# Reading a Nanobody Interface: SMc04008-like Domain-Containing Protein

Target, the SMc04008-like domain-containing protein from Alphaproteobacteria: MTPEIDDKTAAAAFRRLIKHLQHRTDAQNVDLMGLAGFCRNCLGDWVSEASSGTLDREAARHAVYGMPYAEFKARYQQPATAEQLARMDASVAKNRHREELLDEALDESFPASDPPSMTEPGSKD

Starting nanobody, numbered sequentially along the chain: QVQLQESGGGLVQAGGSLRLSCAASGNIASFAGMGWYRQAPGKERELVASIRSSGSTNYADSVKGRFTISRDNAKNTVYLQMNSLKPEDTAVYYCAAADYNGFKDLEPPDEDDTYWGQGTQVTVSS

Predicted structure:
């Protein structure tokens, strides 16, 4: 059983997370993408979605970056290397592959003998 | 600051060929992807072809087998070879480059992280 995190605790932890990322201006979004399949822009999108659009994309990004997004890019973003881009592409492909497997399981009707099950992802285009 | 400049457009008869070029002021090897879009009058801009940093390509169904995207990192240039042109290929063709932020690629473009050229007209006469 996974312990429950209440909203106040989750919000405080999230604010700590974005402050940490704001401090770590050396951590390139391409590296975050390559490692974990998300970056600061993803966090901004999630903030905007959670607000039901009351924070538009620019406002949500501003909150996550601690400054306007264009300013952060100009000051801290570095050109990506071929290795960073390759790792990012592989990481993003894992995100899409997982979603495709989930969609296929949901779309397929299994005979009444078993409920639908989720298959561990394999390599799939 | 990245600037993209298309060239190679023009008027051509159906069945003919053109090669579009897109010269970049920035290092194209550092982009997640580059590609070509087109927009005909009264229509939405649509992806024609894209090439990722890995070399992986993607084509619109309407151009598969006729168009080839390629890039030359040493010349900082991306190309679109267009063969067997049809009147329905008539459009303004735009070069695009995608930064690596987020989960985005060139389809659909993220306006904040996509750089666009000025466009080059391609007209295919019957």
């Amino acid at each position: 059983m996974t312990p429950e995190i209440d909203d106040k605790t989750a919000a405080a932890a999230f604010r700590r997370l974005i402050k940490h990322l704001q401090h770590r201006t050396d951590a390139q979004n391409v590296d975050l993408m390559g490692l974990a399949g998300f970056c600061r822009n993803c966090l901004g999108d999630w903030v905007s979605e959670a607000s039901s659009g009351t924070l538009d994309r620019e406002a949500a990004r501003h909150a996550v970056y601690g400054m306007p997004y264009a300013e952060f890019k100009a000051r801290y973003q570095q050109p990506a290397t071929a290795e960073q881009l390759a790792r990012m592409d592989a990481s993003v492909a894992k995100n899409r592959h997982r979603e495709e497997l989930l969609d296929e399981a949901l779309d397929e009707s299994f005979p009444a003998s078993d409920p639908p099950s989720m298959t561990e992802p394999g390599s799939k285009d | 600051q990245v600037q993209l400049q298309e060239s190679g457009g023009g008027l051509v008869q159906a069945g003919g060929s053109l090669r579009l070029s897109c010269a970049a002021s920035g290092n194209i090897a550092s982009f997640a992807g580059m590609g070509w879009y087109r927009q005909a009058p009264g229509k939405e801009r649509e992806l024609v072809a894209s090439i990722r940093s890995s070399g992986s390509t993607n084509y619109a169904d309407s151009v598969k087998g006729r168009f080839t995207i390629s890039r030359d990192n040493a010349k900082n240039t991306v190309y679109l070879q267009m063969n067997s042109l049809k009147p329905e290929d008539t459009a303004v063709y735009y070069c695009a480059a995608a930064d690596y932020n987020g989960f985005k690629d060139l389809e659909p473009p993220d306006e904040d992280d996509t750089y666009w050229g000025q466009g080059t007209q391609v007209t295919v006469s019957s």

Every structure here is a computed model, and every reported effect rests on how a structure prediction model scored the interface; nothing was measured.

## The two ends of the CDR3 contact

The first candidate carried p.Asp113Asn, near the end of the binder's CDR3. In the starting design, which was also the first working design, Asp113 hydrogen-bonded to and packed against target Tyr69 and formed a salt bridge with target Lys73. The mutation was predicted to be neutral, and the working design stayed as it was. Asn113 kept both contacts with Tyr69 and held Lys73 by a hydrogen bond instead of a salt bridge, while binder Phe103 lost its packing on target Met33. Asparagine is close to aspartate in size and still polar, which may be why losing the charge cost so little.

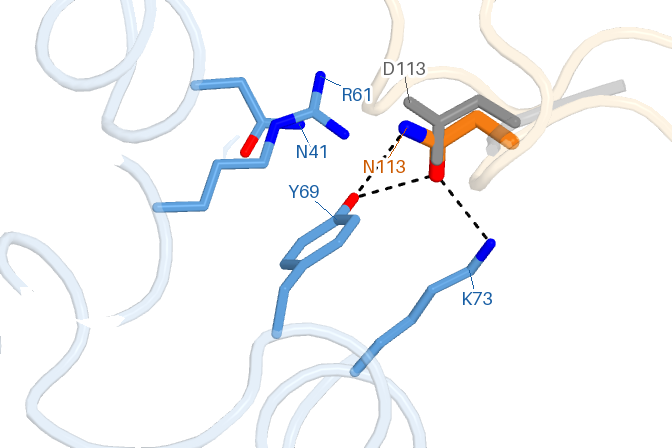
Close-up of p.Asp113Asn, with the old side chain in gray, the new one in orange and target residues Asn41, Arg61, Tyr69 and Lys73 in blue. Dashes in these pictures mark polar contacts in a single prediction; the text follows the consensus of the predictions, so the two can differ.

The second candidate moved to the other end of the loop with p.Tyr100Arg/p.Gly102Glu. Tyr100 was the binder's most connected residue: it hydrogen-bonded to target Gln28 and to the backbone of Gln78, and packed against Asn29, Val30, Gln77, Ala80, Leu85 and Met88. Gly102 only came near target Cys39 and Asn41. The pair was predicted to be strongly deleterious, so it was not carried forward. The model could not place the changed interface with confidence, leaving no new contacts to interpret. Replacing an aromatic ring with a charged chain in a partly greasy setting is a plausible cause, but the pair alone cannot show which mutation did the damage.

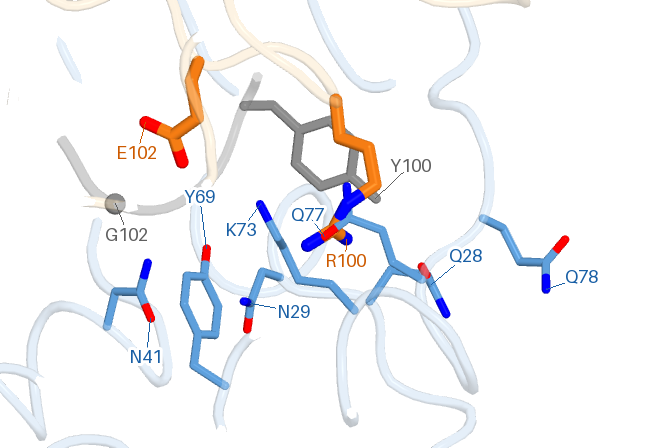
Close-up of p.Tyr100Arg/p.Gly102Glu, laid onto the earlier design's pose, with target residues Gln28, Asn29, Asn41, Tyr69, Lys73, Gln77 and Gln78.

Next came p.Tyr100Ser/p.Asp112Trp. The tyrosine had the contacts just described; Asp112 formed salt bridges with target Arg57 and Arg61, and its backbone hydrogen-bonded to Lys73. This candidate underperformed the working design in silico and was set aside. Again the interface could not be placed reliably. Serine is too small to replace the packing of a tyrosine, and tryptophan has no charge to offer two arginines, so either mutation, or both, could be responsible.

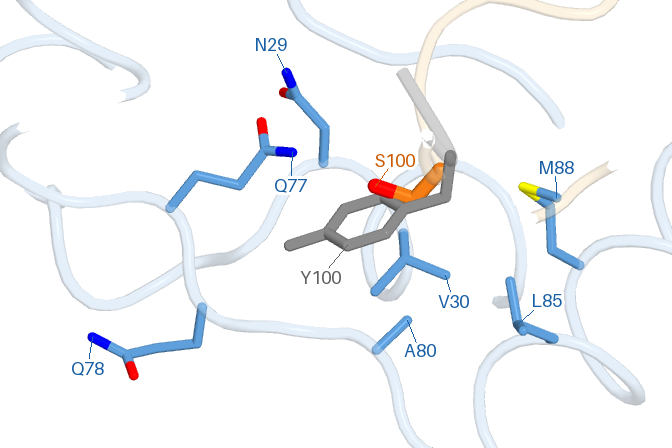
Close-up of p.Tyr100Ser, with target residues Asn29, Val30, Gln77, Gln78, Ala80, Leu85 and Met88.

The fourth candidate returned to position 113 with p.Asp113Tyr, replacing the aspartate that met target Tyr69 and Lys73. Here the modelled interface deteriorated badly, and the working design was kept. No trustworthy contacts could be read for Tyr113. Since the uncharged asparagine had been harmless here, the loss of charge is unlikely to be the whole story; the much larger side chain may simply not have fitted.

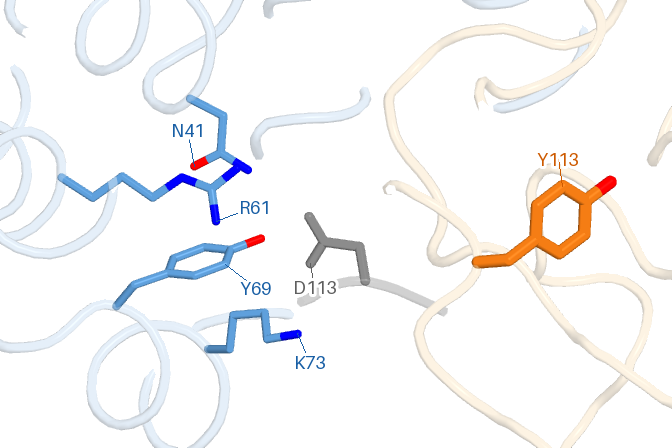
Close-up of p.Asp113Tyr, laid onto the earlier design's pose, with target residues Asn41, Arg61, Tyr69 and Lys73.

The fifth candidate tested p.Tyr100Arg alone, again removing the tyrosine's broad contact with the target. On its own, the mutation was predicted to be harmful, and it was not adopted. Arg100 hydrogen-bonded to and packed on target Gln77 and reached the backbone of Gln78, but the contacts with Gln28, Asn29, Val30, Ala80, Leu85 and Met88 were gone. The binder also shifted, costing Asn101 its hydrogen bond to target Asn29 and Phe103 its packing on Met33. Arginine can hydrogen-bond, but it probably could not replace the ring's packing on nonpolar residues.

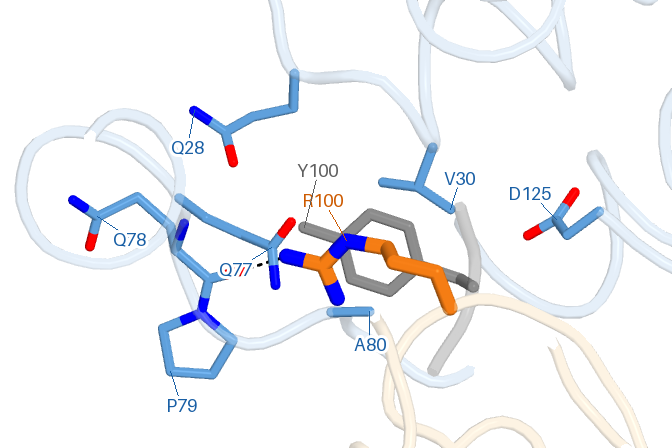
Close-up of p.Tyr100Arg, with target residues Gln28, Val30, Gln77, Gln78, Pro79, Ala80 and Asp125.

## CDR1 and the middle of CDR3

The sixth candidate turned to CDR1 with p.Phe31Leu. Phe31 sat at the margin of the interface, with only a slight approach to target Leu85. The modelled interface improved, and this candidate became the new working design. Leu31 itself still made only that slight approach. The differences lay elsewhere: the backbones of binder Ala29 and target Ala80 hydrogen-bonded, and in CDR2 Arg52 packed on target Asp89 while Ser54 hydrogen-bonded to it. Against this, Tyr100 lost its packing on Asn29 and Asp112 its salt bridge with Arg57. The contacts at position 31 do not explain the gain; a small resettling of the binder is one possibility.

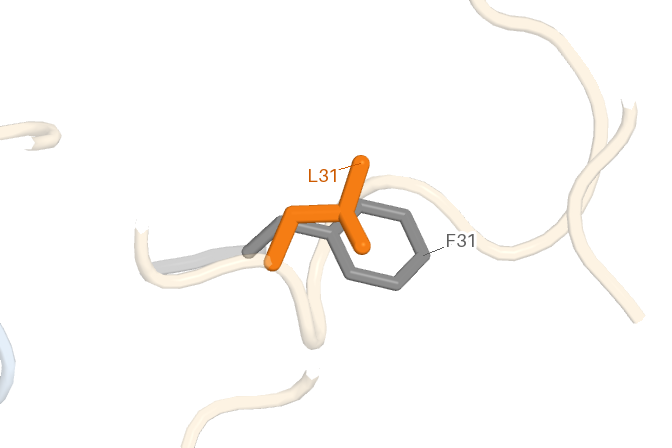
Close-up of p.Phe31Leu, where no target residue is close enough to be drawn.

The seventh candidate, p.Ala29Leu/p.Lys104Tyr, altered both loops. Ala29 held the new backbone hydrogen bond to target Ala80, and Lys104, in CDR3, packed on target Gly122. The pair was predicted to be harmful, and the working design did not change. Tyr104 packed on target Met88 and Asp89 and hydrogen-bonded to the latter, and Tyr100 regained its packing on Asn29. Leu29, however, had no steady contact with the target, and Phe103 lost its packing on Met88. The lost backbone hydrogen bond may have outweighed the gains, though the two mutations were not separated.

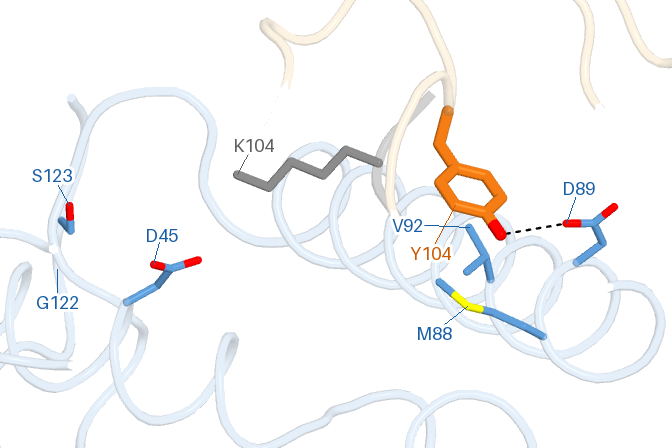
Close-up of p.Lys104Tyr, with target residues Asp45, Met88, Asp89, Val92, Gly122 and Ser123.

Candidate eight combined p.Ser30Asn/p.Phe103Tyr. Ser30 in CDR1 only approached target Gln77, while Phe103 in CDR3 packed on target Met88. The pair was predicted to be beneficial and was carried forward as the working design. The side chain of Asn30 hydrogen-bonded to the backbone of target Ala80. Tyr103 packed against Met33, Asn41, Cys42 and Pro121 and hydrogen-bonded to Asp45. Nearby, binder Glu111 and Asp112 both formed salt bridges with target Arg57. Each new side chain added hydrogen-bonding ability, which fits the result, but the credit cannot be divided between them.

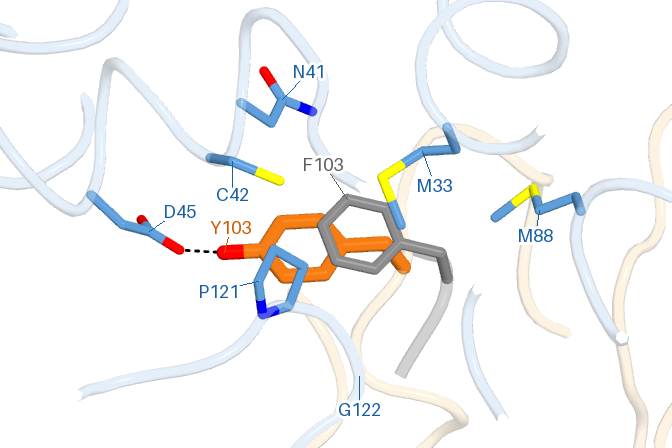
Close-up of p.Phe103Tyr, with target residues Met33, Asn41, Cys42, Asp45, Met88, Pro121 and Gly122.

## The rim and the acidic stretch

The ninth candidate, p.Asn27Asp/p.Pro108Glu, changed two binder residues with no steady contact with the target. In silico it performed on a par with the working design, which was retained. Asp27 still touched nothing, whereas Glu108 packed on target Lys124 and formed a salt bridge with it. Meanwhile, Asp113 lost its salt bridge with Arg61. One ionic contact gained and another lost may have roughly balanced.

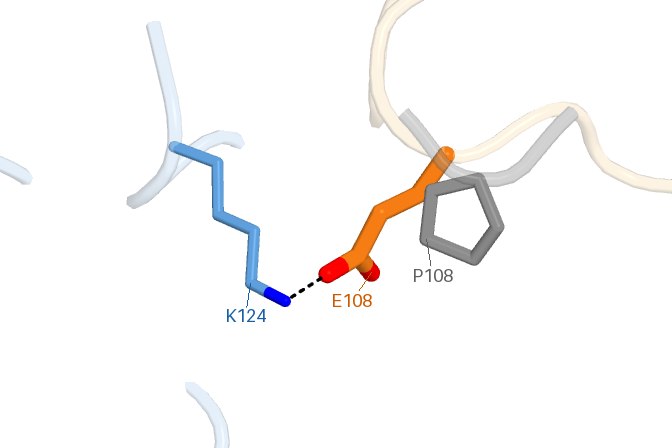
Close-up of p.Pro108Glu, with target residue Lys124.

Position 113 came up again with p.Asp113Gln. In the current working design, Asp113 formed salt bridges with target Arg61 and Lys73 and both packed on and hydrogen-bonded to Tyr69. The mutation was predicted to be severely harmful and was dropped. The model gave no dependable placement for Gln113. Glutamine is neutral, like asparagine, but longer, so limited room at this position is a reasonable inference; the asparagine, however, had been tested in an earlier working design.

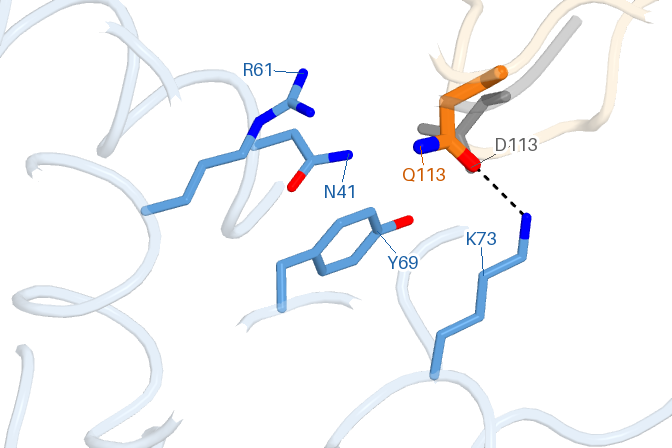
Close-up of p.Asp113Gln, with target residues Asn41, Arg61, Tyr69 and Lys73.

The next candidate carried p.Asn27Asp alone, at the CDR1 position without a steady target contact. It was predicted to be harmless but no improvement, so the working design stood. Asp27 made no steady contact either. A residue this far from the target probably has little direct influence, whatever its charge.

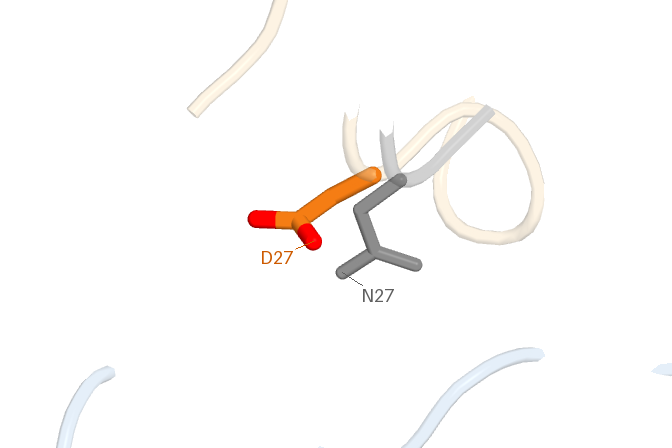
Close-up of p.Asn27Asp, where no target residue is close enough to be drawn.

Candidate twelve swapped two acidic side chains for each other's type, as p.Glu111Asp/p.Asp112Glu. Glu111 packed on target Arg57 and formed a salt bridge with it. Asp112 formed salt bridges with Arg57 and Arg61, packed on Tyr69, and hydrogen-bonded to Lys73 through its backbone, despite lying near the like-charged Glu58. The modelled interface deteriorated, and the mutations were not kept. Asp111 now only approached Arg57, and Glu112 kept its packing on Tyr69 and its proximity to Glu58 but lost both salt bridges and the backbone hydrogen bond. Asn101 gained a hydrogen bond to Tyr69. Total charge was unchanged, so side-chain length probably mattered.

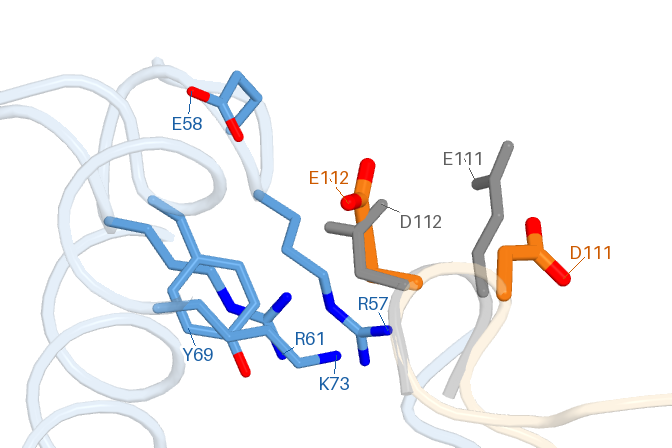
Close-up of p.Glu111Asp/p.Asp112Glu, with target residues Arg57, Glu58, Arg61, Tyr69 and Lys73.

## Back to the centre of CDR3

With p.Lys104Gly, the next candidate removed a side chain that merely came near target Asp45. The change was predicted to be neutral, and the working design was unaltered. Gly104 lay close to Met88. Tyr103 gained packing on Cys39 and a hydrogen bond to the backbone of Cys42, but lost its packing on Asn41 and its hydrogen bond to Asp45; Asn101 lost its hydrogen bond to Gln77. The lysine had made little contact, so its side chain was probably dispensable.

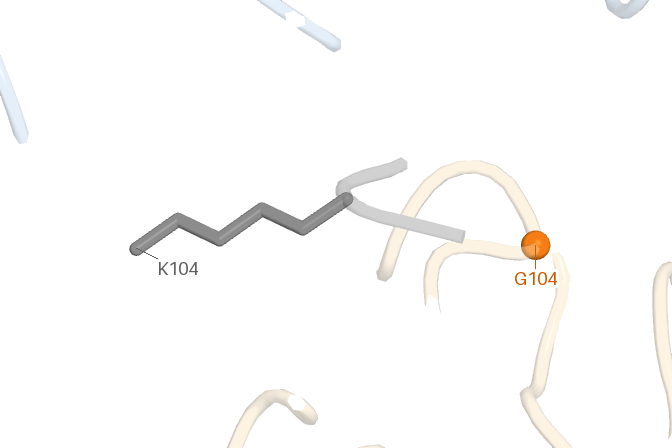
Close-up of p.Lys104Gly, with the old binder laid onto the new pose and no target residue close enough to be drawn.

The following candidate joined p.Asp99Asn/p.Lys104Arg. Asp99 hydrogen-bonded to target Gln77, and Lys104 again only neared Asp45. This pair fell far behind the working design in silico and was rejected. Asn99 had no steady contact. Arg104 formed a salt bridge with Asp45 and packed on Thr119, but also brought its positive charge close to target Arg57. Asp112 lost its salt bridge with Arg57, and Asp113 its salt bridge with Arg61. Repulsion between like charges may have contributed, though the share of each mutation remains unknown.

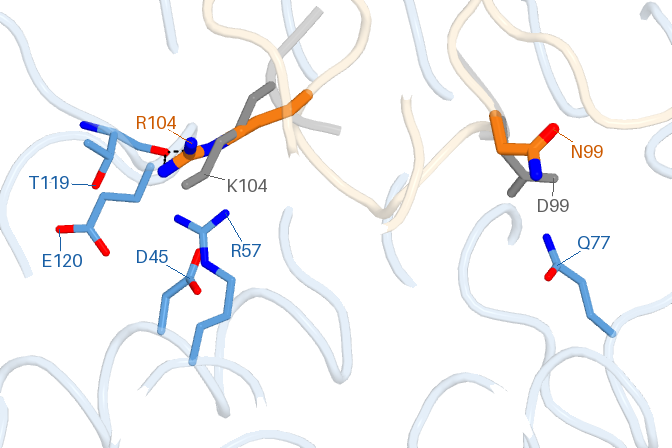
Close-up of p.Asp99Asn/p.Lys104Arg, with target residues Asp45, Arg57, Gln77, Thr119 and Glu120.

In the candidate p.Asn101Tyr/p.Tyr103Leu, two neighbouring contact residues changed. Asn101 hydrogen-bonded to target Asn29 and Gln77, and through its backbone to Asn41. Tyr103 packed on Met33, Asn41, Cys42 and Pro121 and hydrogen-bonded to Asp45. The combination was predicted to be deleterious, and the working design was retained. Tyr101 packed widely, on Asn29, Tyr69, Phe72, Lys73 and Gln77, with backbone hydrogen bonds to Asn29 and Asn41. Leu103 packed only on Met33 and Met88, while Asp99 gained a salt bridge with Lys73. The extra packing apparently did not make up for lost polar contacts, such as the one with Asp45, which leucine cannot form.

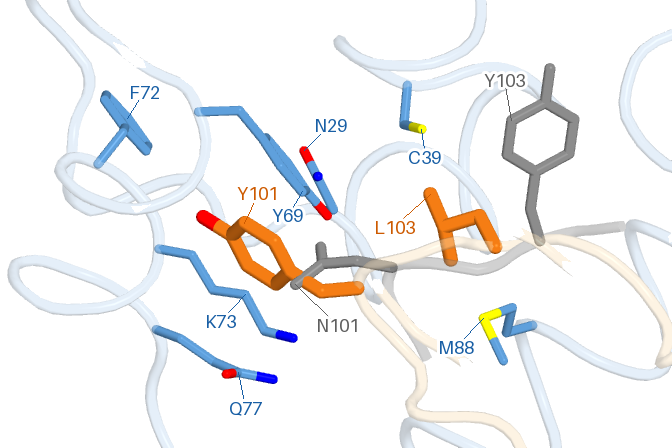
Close-up of p.Asn101Tyr/p.Tyr103Leu, with target residues Asn29, Cys39, Tyr69, Phe72, Lys73, Gln77 and Met88.

Then came p.Asn30Ser/p.Asn101Leu. The side chain of Asn30 hydrogen-bonded to the backbone of target Ala80, and Asn101 had the polar contacts just described. The modelled interface deteriorated sharply, and the candidate was discarded. Neither new residue could be placed with confidence. Leucine cannot make the hydrogen bonds of an asparagine side chain, and serine was the starting residue at position 30, so Leu101 is the likelier culprit, though this was not tested alone.

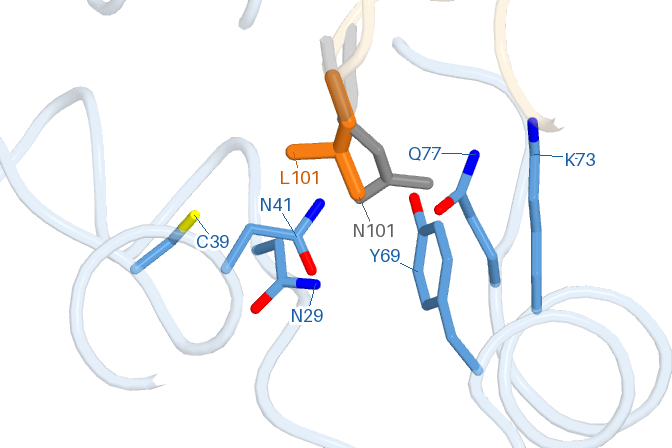
Close-up of p.Asn101Leu, with target residues Asn29, Cys39, Asn41, Tyr69, Lys73 and Gln77.

## What this target wants from a binder

The best design overall was the one from candidate eight, combining p.Ser30Asn/p.Phe31Leu/p.Phe103Tyr. It was predicted to be far better than the starting design, with moderate confidence in its modelled interface.

Final design: QVQLQESGGGLVQAGGSLRLSCAASGNIANLAGMGWYRQAPGKERELVASIRSSGSTNYADSVKGRFTISRDNAKNTVYLQMNSLKPEDTAVYYCAAADYNGYKDLEPPDEDDTYWGQGTQVTVSS

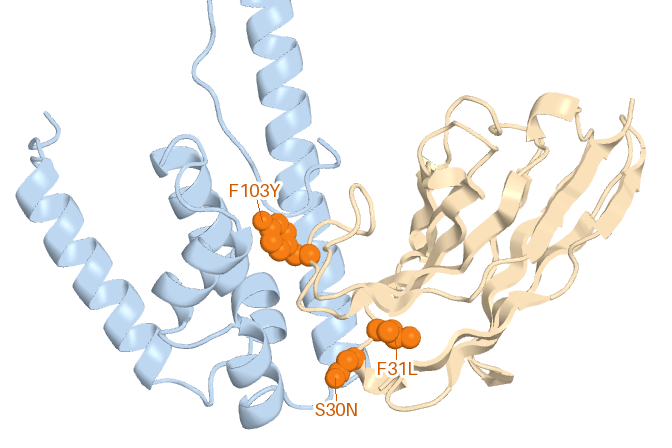
The whole final complex, with the target in pale blue, the binder in pale orange and the side chains that differ from the start as orange spheres.

The predictions favor a CDR3 that does most of the work. At position 100 they favor tyrosine, whose ring packs among target Val30, Gln77, Ala80 and Leu85 while also hydrogen-bonding; arginine alone was harmful, and serine failed in a pair. At 101, a small polar asparagine looks preferable to tyrosine or leucine, though both were tested only in company. Tyrosine at 103 suits a site offering both nonpolar surface and Asp45, but its gain arrived together with Asn30, whose side chain reaches the backbone of Ala80. Leucine at 31 helped for reasons the contacts leave open.

Positions 110 to 113 meet the target's basic residues Arg57, Arg61 and Lys73, and there the predictions favor acidic side chains of the right length. Exchanging the lengths at 111 and 112 together was harmful. At 113, compact aspartate or asparagine was tolerated, while glutamine and tyrosine were strongly disfavored.

Positions 27 and 104 appear forgiving: aspartate at 27 and glycine at 104 changed little. Glutamate at 108 was also tolerated, although only alongside the change at 27. What the predictions advise against is losing the aromatic ring at 100, placing bulk at 113 and, more tentatively, adding arginine at 104 near the target's own Arg57 or removing the acid at 99, two changes seen only together.